Student: The target is a carboxymuconolactone decarboxylase family protein from Streptomyces: MPHPHPHPHPNPDPHPQTAPAGLPDRTAGAVALLKAQAPQVLDAFLALSAMFESTSLDPHSRETVILTVAHRSQCHLCIDMHEAKLAALGPAPAPERLDAVRKFTLQVLASSGAVSDAELAAFEAAGHTRQNALEVVLGIGAYTLSTFANRLTRAA

The starting minibinder is: MSAKEEIMKDLRKVTEELIKFDPSLVEKAKEVLKDVEKEVEELLKEGKYSAKYIFYKLKDEIIRALMQ

A model of the two together, with the target as the first chain:
């Protein structure tokens, strides 16, 4: 999970005091923990996240799916990381499309995939495809895995 | 400092953090960073992406290359 940052500081923790303001990106620690404790879980996440990055969803929509899962799971590390990634993409060209992605992601989660015809139609009317709806499912799977793992290991 | 140099400085910090947890990664990280630097140059030349986004994209690639 990649990075760089705007941020606040300094503090007396083990981070370098020259680090910019804000929390250092703790991705390396979370990844190292999974590698040490359950390397197959890390391998699965790395494969699934790479597949999700290759979907036809636009980058803003992909980060919106991830953030929706991260907020639902209350994974603080994941929220901080992916808010920064979304900000680095700059403003979305069509912000109502991102709202539709967030809503649809929640609808999939709430129904365990049994979204209504009206919900799917609303997602499509916002400019997304039925292929994108299935790609949201891929993102939910990949990032439920990572957010649950991070919460369970307390990497957040 | 150029955009490439700033991105590479931050990407090297990512490898340094991983090496703290697994010092055996030092030589592989050097190899990965050489490949990544070429990719940063290519992405900057395309002109489609911000420096911050390029950093995040290549951070993912570094983690995949070093941790699998």
């Amino acid at each position: 999970m990649p990075h760089p940052h705007p941020h606040p500081h300094p503090n007396p923790d083990p981070h370098p005091q020259t680090a910019p303001a804000g929390l250092p990106d703790r991705t390396a620690g979370a990844v190292a923990l999974l590698k040490a404790q359950a390397p197959q879980v890390l391998d699965a996440f790395l494969a699934l996240s790479a597949m999700f990055e290759s979907t036809s969803l636009d980058p803003h929509s992909r980060e919106t799916v991830i953030l929706t899962v991260a907020h639902r799971s209350q994974c603080h590390l994941c929220i901080d990381m992916h808010e920064a990634k979304l900000a680095a993409l700059g403003p979305a060209p069509a912000p109502e499309r991102l709202d539709a992605v967030r809503k649809f992601t929640l609808q999939v989660l709430a129904s365990s995939g049994a979204v209504s015809d009206a919900e799917l139609a609303a997602f499509e009317a916002a400019g997304h495809t039925r292929q994108n709806a299935l790609e949201v499912v891929l993102g939910i799977g990949a990032y439920t895995l990572s957010t649950f793992a991070n919460r369970l290991t307390r990497a957040a | 400092m150029s955009a490439k140099e700033e991105i590479m400085k931050d990407l090297r910090k990512v490898t340094e953090e991983l090496i703290k947890f697994d010092p055996s990664l030092v030589e592989k990280a050097k190899e990965v960073l050489k490949d990544v630097e070429k990719e940063v140059e290519e992405l900057l030349k395309e002109g489609k992406y911000s420096a911050k986004y390029i950093f995040y994209k290549l951070k993912d690639e570094i983690i995949r290359a070093l941790m699998q």

Tutor: All structures and binding outcomes here are computed, with no experiment behind them.

Student: In the binder, do leucine in place of Glu17, aspartate in place of Ser50 and arginine in place of Lys59 help or hurt?

Tutor: They hurt predicted binding badly. Ser50 had a hydrogen bond to the backbone of the target's Ala88, and Lys59 a salt bridge to its Asp25. The variant has no reliable placement, so the cause is unclear.

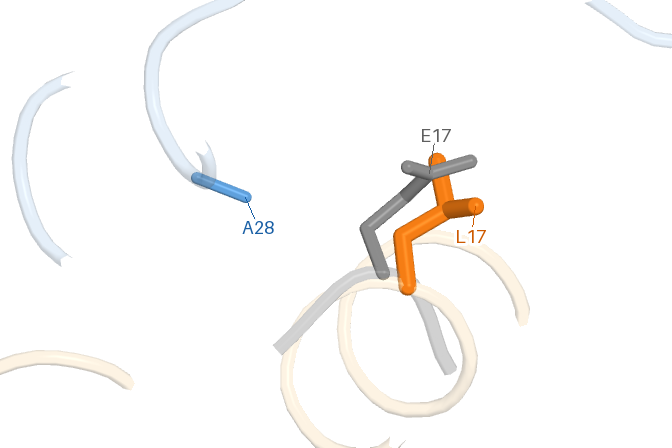
Leucine in place of Glu17, overlaid on the earlier pose by target Ala28, with the old side chain gray, the new orange and target residues blue. Each close-up shows one of several predicted models, with close polar atoms joined by dashes; a bond that most other predictions lack is treated as absent in the text.

Student: Stronger, weaker or unchanged: isoleucine in place of Phe21, asparagine in place of Phe55, and glutamate in place of both Lys59 and Asp60?

Tutor: Stronger, as predicted, so this becomes the incumbent. The binder shifts, and Ile21 meets the target's Ala32 and Lys35, where phenylalanine covered Ala28, Gly29 and Ala32. Asn55 and Glu59 reach target Pro24. Glu60 keeps the salt bridge to target Lys85 without crowding Glu53, possibly easing repulsion, though no edit earns separate credit.

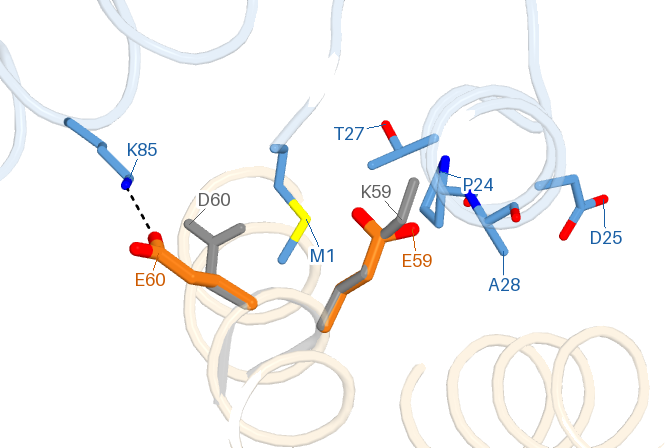
Glutamate in place of Lys59 and Asp60, with the old binder overlaid on the new pose, by target Pro24, Thr27 and Lys85.

Student: Would phenylalanine in place of Tyr56, isoleucine in place of Glu59, glycine in place of Glu60 and serine in place of Met67 strengthen the grip?

Tutor: No, the predicted grip weakens sharply, leaving no dependable pose. Phenylalanine lacks the hydroxyl that could bond to target Asp80, glycine cannot pair with Lys85, and serine offers little to Val31 and Leu42. Any of these could matter.

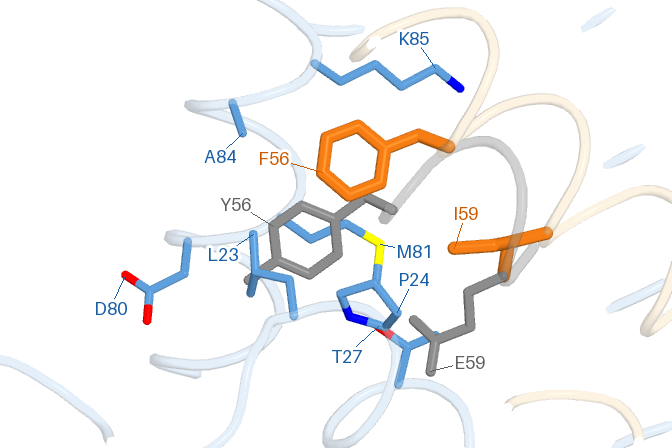
Phenylalanine in place of Tyr56 and isoleucine in place of Glu59, by target Pro24, Thr27 and Asp80.

Student: Does the binder hold more tightly with serine in place of Asn55, asparagine in place of Glu59, leucine in place of Ile63 and lysine in place of Arg64?

Tutor: Seemingly not; its modelled grip loosens greatly, and its position is uncertain. Arg64 had hydrogen bonds to the target's Ser49 and Leu46 backbone, which lysine may not reproduce. Ile63's fit against target Val31 may also depend on shape.

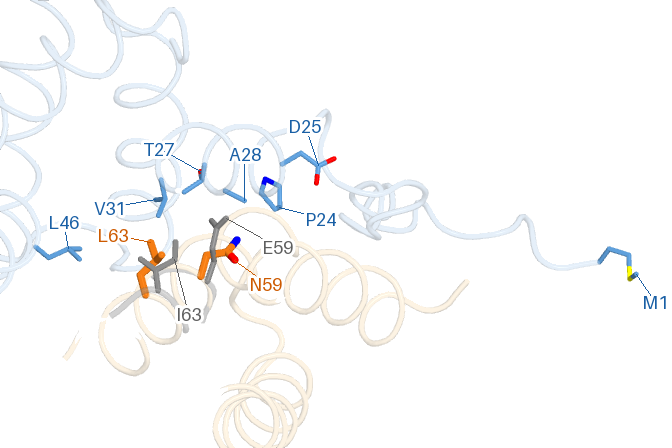
Asparagine in place of Glu59 and leucine in place of Ile63, by target Pro24, Thr27 and Val31.

Student: Do histidine in place of Glu17, proline in place of Glu59 and arginine in place of Glu60 help or hurt?

Tutor: They hurt greatly in the prediction, and no convincing complex emerges. Proline may disrupt the third helix, while arginine puts a positive charge where glutamate paired with target Lys85.

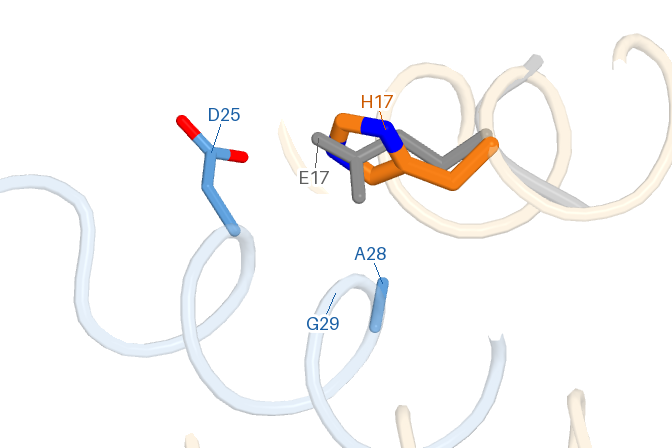
Histidine in place of Glu17, overlaid on the earlier pose by target Asp25 and Ala28.

Student: Which bin fits tyrosine in place of Lys13, valine in place of Glu60 and glutamine in place of Ile63: stronger, weaker or unchanged?

Tutor: A far weaker predicted binder, without a trustworthy pose. Valine cannot form the salt bridge to target Lys85, and polar glutamine probably suits Val31 poorly.

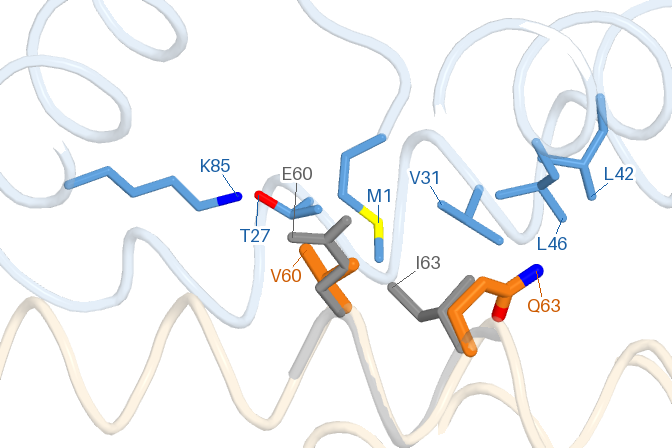
Glutamine in place of Ile63 and valine in place of Glu60, overlaid on the earlier pose by target Val31 and Lys85.

Student: Would phenylalanine in place of Asn55 strengthen the grip?

Tutor: Yes, it strengthens predicted binding, giving a new incumbent. This restores the starting residue, which only grazes target His15, whereas asparagine rested on Pro24. The binder shifts, bringing its Glu59 near the target's like-charged Asp25. These contacts don't explain the gain.

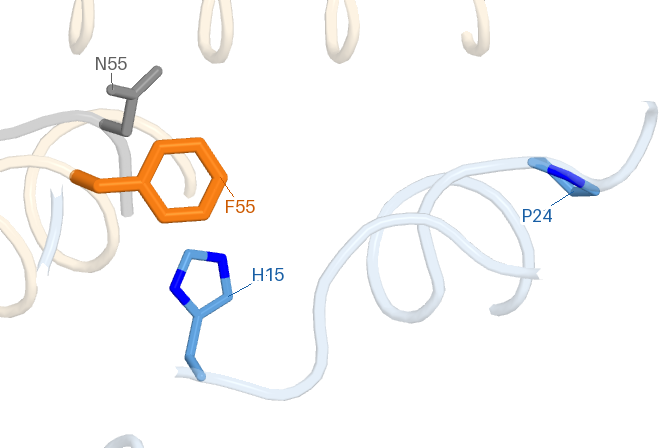
Phenylalanine in place of Asn55, by target His15 and Pro24.

Student: Is the hold tighter with proline in place of Ala3, arginine in place of Lys13 and glutamine in place of Ala51?

Tutor: Seemingly not; the computed grip stays similar despite a shifted pose, and the incumbent stays. These binder positions have at most glancing contact before and after, so presumably little is at stake.

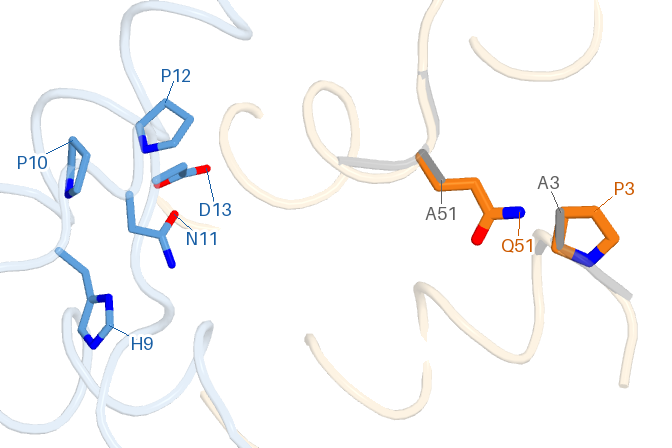
Glutamine in place of Ala51 and proline in place of Ala3, with target His9 through Asp13.

Student: Do serine in place of Asp10, aspartate in place of Glu17 and valine in place of Ile63 help or hurt?

Tutor: They hurt predicted binding. In a shifted pose, Asp17 gains a salt bridge to target Arg26 but loses glutamate's contact with Pro24. Val63 still meets target Val31, perhaps less snugly. A new salt bridge does not guarantee improvement.

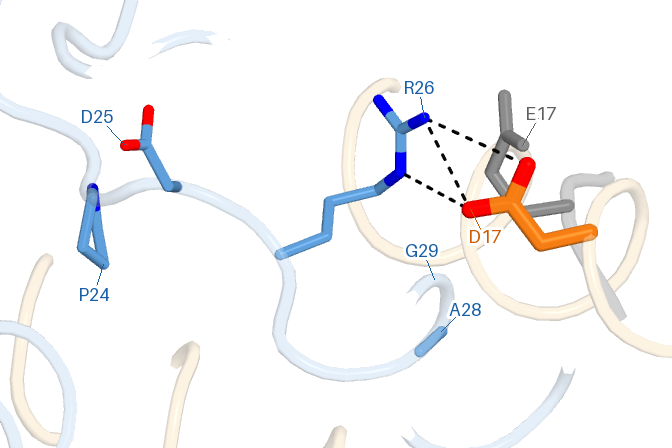
Aspartate in place of Glu17, by target Pro24, Arg26 and Ala28.

Student: Stronger, weaker or unchanged: isoleucine in place of Lys13, arginine in place of Glu17 and serine in place of Glu59?

Tutor: Stronger by prediction, and this is the new incumbent. Arg17 keeps contact with target Ala28 and adds a salt bridge and backbone hydrogen bond to Asp25, while Ser59 removes a negative charge near that aspartate. As the pose shifts, the binder's Ile13, Asp10 and Val14 settle against target Pro24. Better charge matching and nonpolar packing plausibly both contribute.

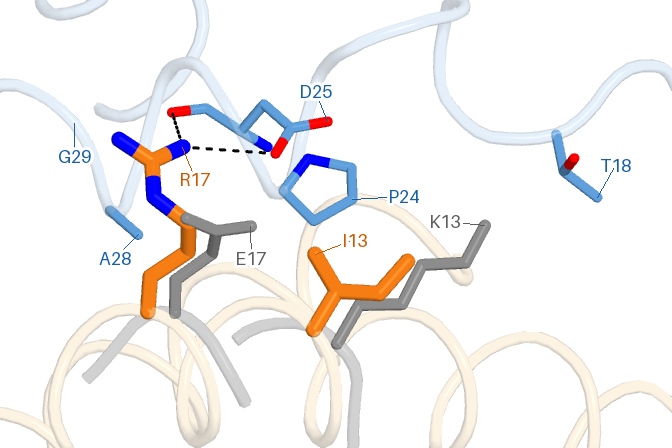
Arginine in place of Glu17 and isoleucine in place of Lys13, by target Pro24, Asp25 and Ala28.

Student: Would glutamate in place of Asp10, valine in place of Ile13 and threonine in place of Val14 strengthen the grip?

Tutor: No, the predicted grip is much weaker. All three positions lose their packing against target Pro24, though Thr14 still meets Ala28. Smaller valine and more polar threonine may cover the proline ring poorly.

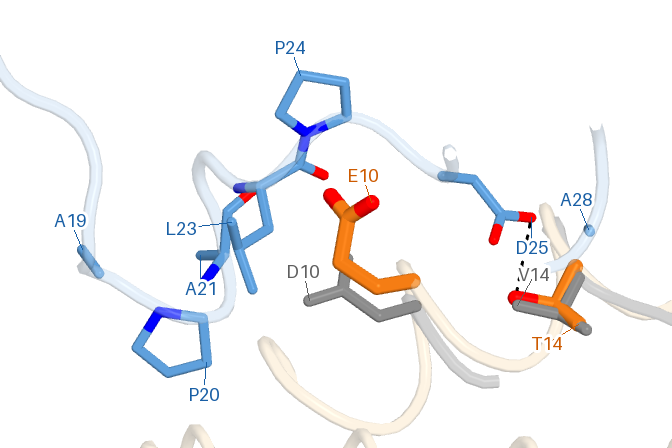
Threonine in place of Val14 and glutamate in place of Asp10, by target Pro24, Asp25 and Ala28.

Student: Does it hold more tightly with methionine in place of Ile13, leucine in place of Arg17 and arginine in place of Glu60?

Tutor: Seemingly not; the modelled grip loosens drastically, with no credible placement. The edits remove the charged partners of both Asp25 and Lys85 on the target, a likely cause.

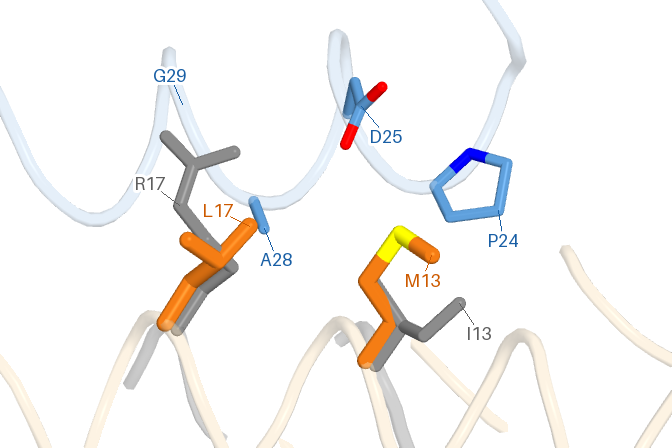
Leucine in place of Arg17 and methionine in place of Ile13, by target Pro24 and Asp25.

Student: Does glutamate in place of Asp10, alone, help or hurt?

Tutor: Neither, in the prediction, so the incumbent stays. Both side chains lie against target Pro24. The earlier loss involving this edit therefore probably arose from the edits at binder positions 13 and 14, or from the combination.

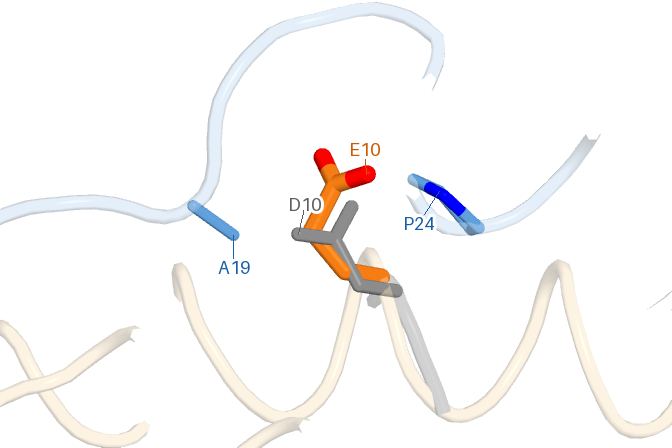
Glutamate in place of Asp10, by target Ala19 and Pro24.

Student: Stronger, weaker or unchanged: glutamine in place of Met1, lysine in place of Glu6, leucine in place of Arg17 and aspartate in place of Arg64?

Tutor: Far weaker as computed, with the pose unresolved. Met1 and Glu6 had no lasting target contact, so suspicion falls on losing the arginines, which bonded to the target's Asp25, Leu46 and Ser49.

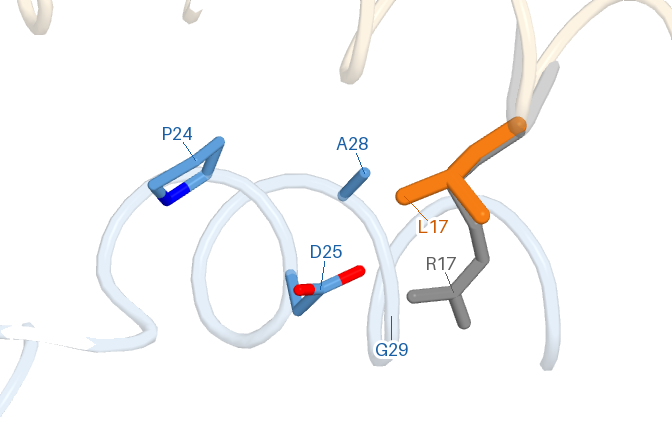
Leucine in place of Arg17, overlaid on the earlier pose by target Asp25 and Ala28.

Student: Would phenylalanine in place of Arg17, tyrosine in place of Phe55 and arginine in place of Gln68 strengthen the grip?

Tutor: No, it weakens in the model. Phe17 lies against the target's Asp25, Ala28 and Gly29 but lacks arginine's polar bonds. Tyr55's new hydrogen bond to target Thr27 apparently doesn't compensate, and binder position 68 stays unengaged.

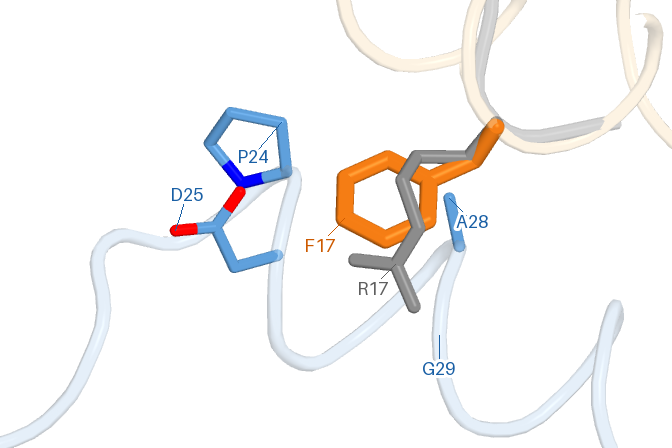
Phenylalanine in place of Arg17, by target Asp25, Ala28 and Gly29.

Student: Is the hold tighter with glutamine in place of Glu6, tryptophan in place of Tyr56 and tyrosine in place of Met67?

Tutor: Seemingly not; the predicted grip loosens greatly. Trp56 keeps the target's Leu23, Leu77 and Met81 but loses the hydrogen bond to Asp80. Tyr67 retains methionine's partners, and Gln6 remains uninvolved. The binder's Ile21 and Phe55 each lose a contact too, so added bulk may disturb the fit.

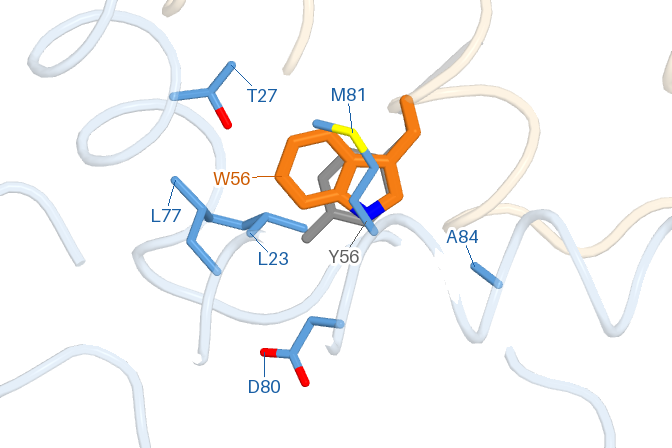
Tryptophan in place of Tyr56, by target Leu23, Leu77, Asp80 and Met81.

Student: Which design is best overall?

Tutor: The incumbent, carrying Ile13, Arg17, Ile21, Ser59 and Glu60, is predicted to bind far better than the start, with a confidently modelled interface: MSAKEEIMKDLRIVTERLIKIDPSLVEKAKEVLKDVEKEVEELLKEGKYSAKYIFYKLSEEIIRALMQ

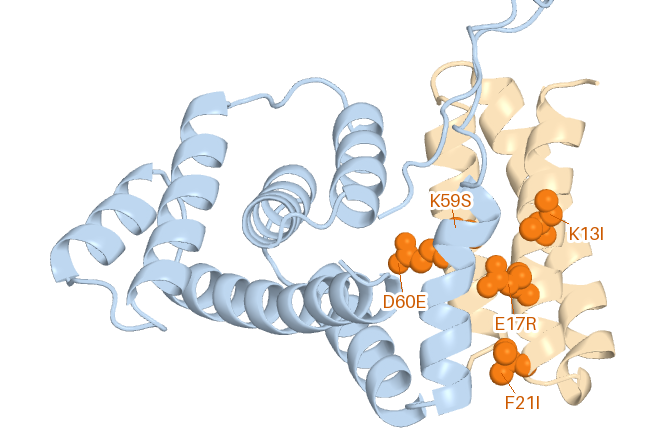
The final complex, with the target pale blue, the binder pale orange and side chains differing from the start as orange spheres.

Student: What does this target want from a binder?

Tutor: On the binder's first helix, the predictions favor nonpolar Ile13 and Val14 against target Pro24, Arg17 paired with Asp25, and Ile21 by Ala32 and Lys35. Position 10 accepts aspartate or glutamate.

Along the third helix and tail, they favor Phe55 by target Leu23, Tyr56 bonding to Asp80, Glu60 paired with Lys85, Arg64 bonding to Leu46 and Ser49, and Ile63 and Met67 against Val31. Small, neutral Ser59 avoids repelling target Asp25.

They disfavor removing the acid at binder position 60, replacing either arginine, reducing nonpolar cover on target Pro24, and losing Tyr56's hydrogen bond. Most edits came in groups, so these individual preferences remain inferences.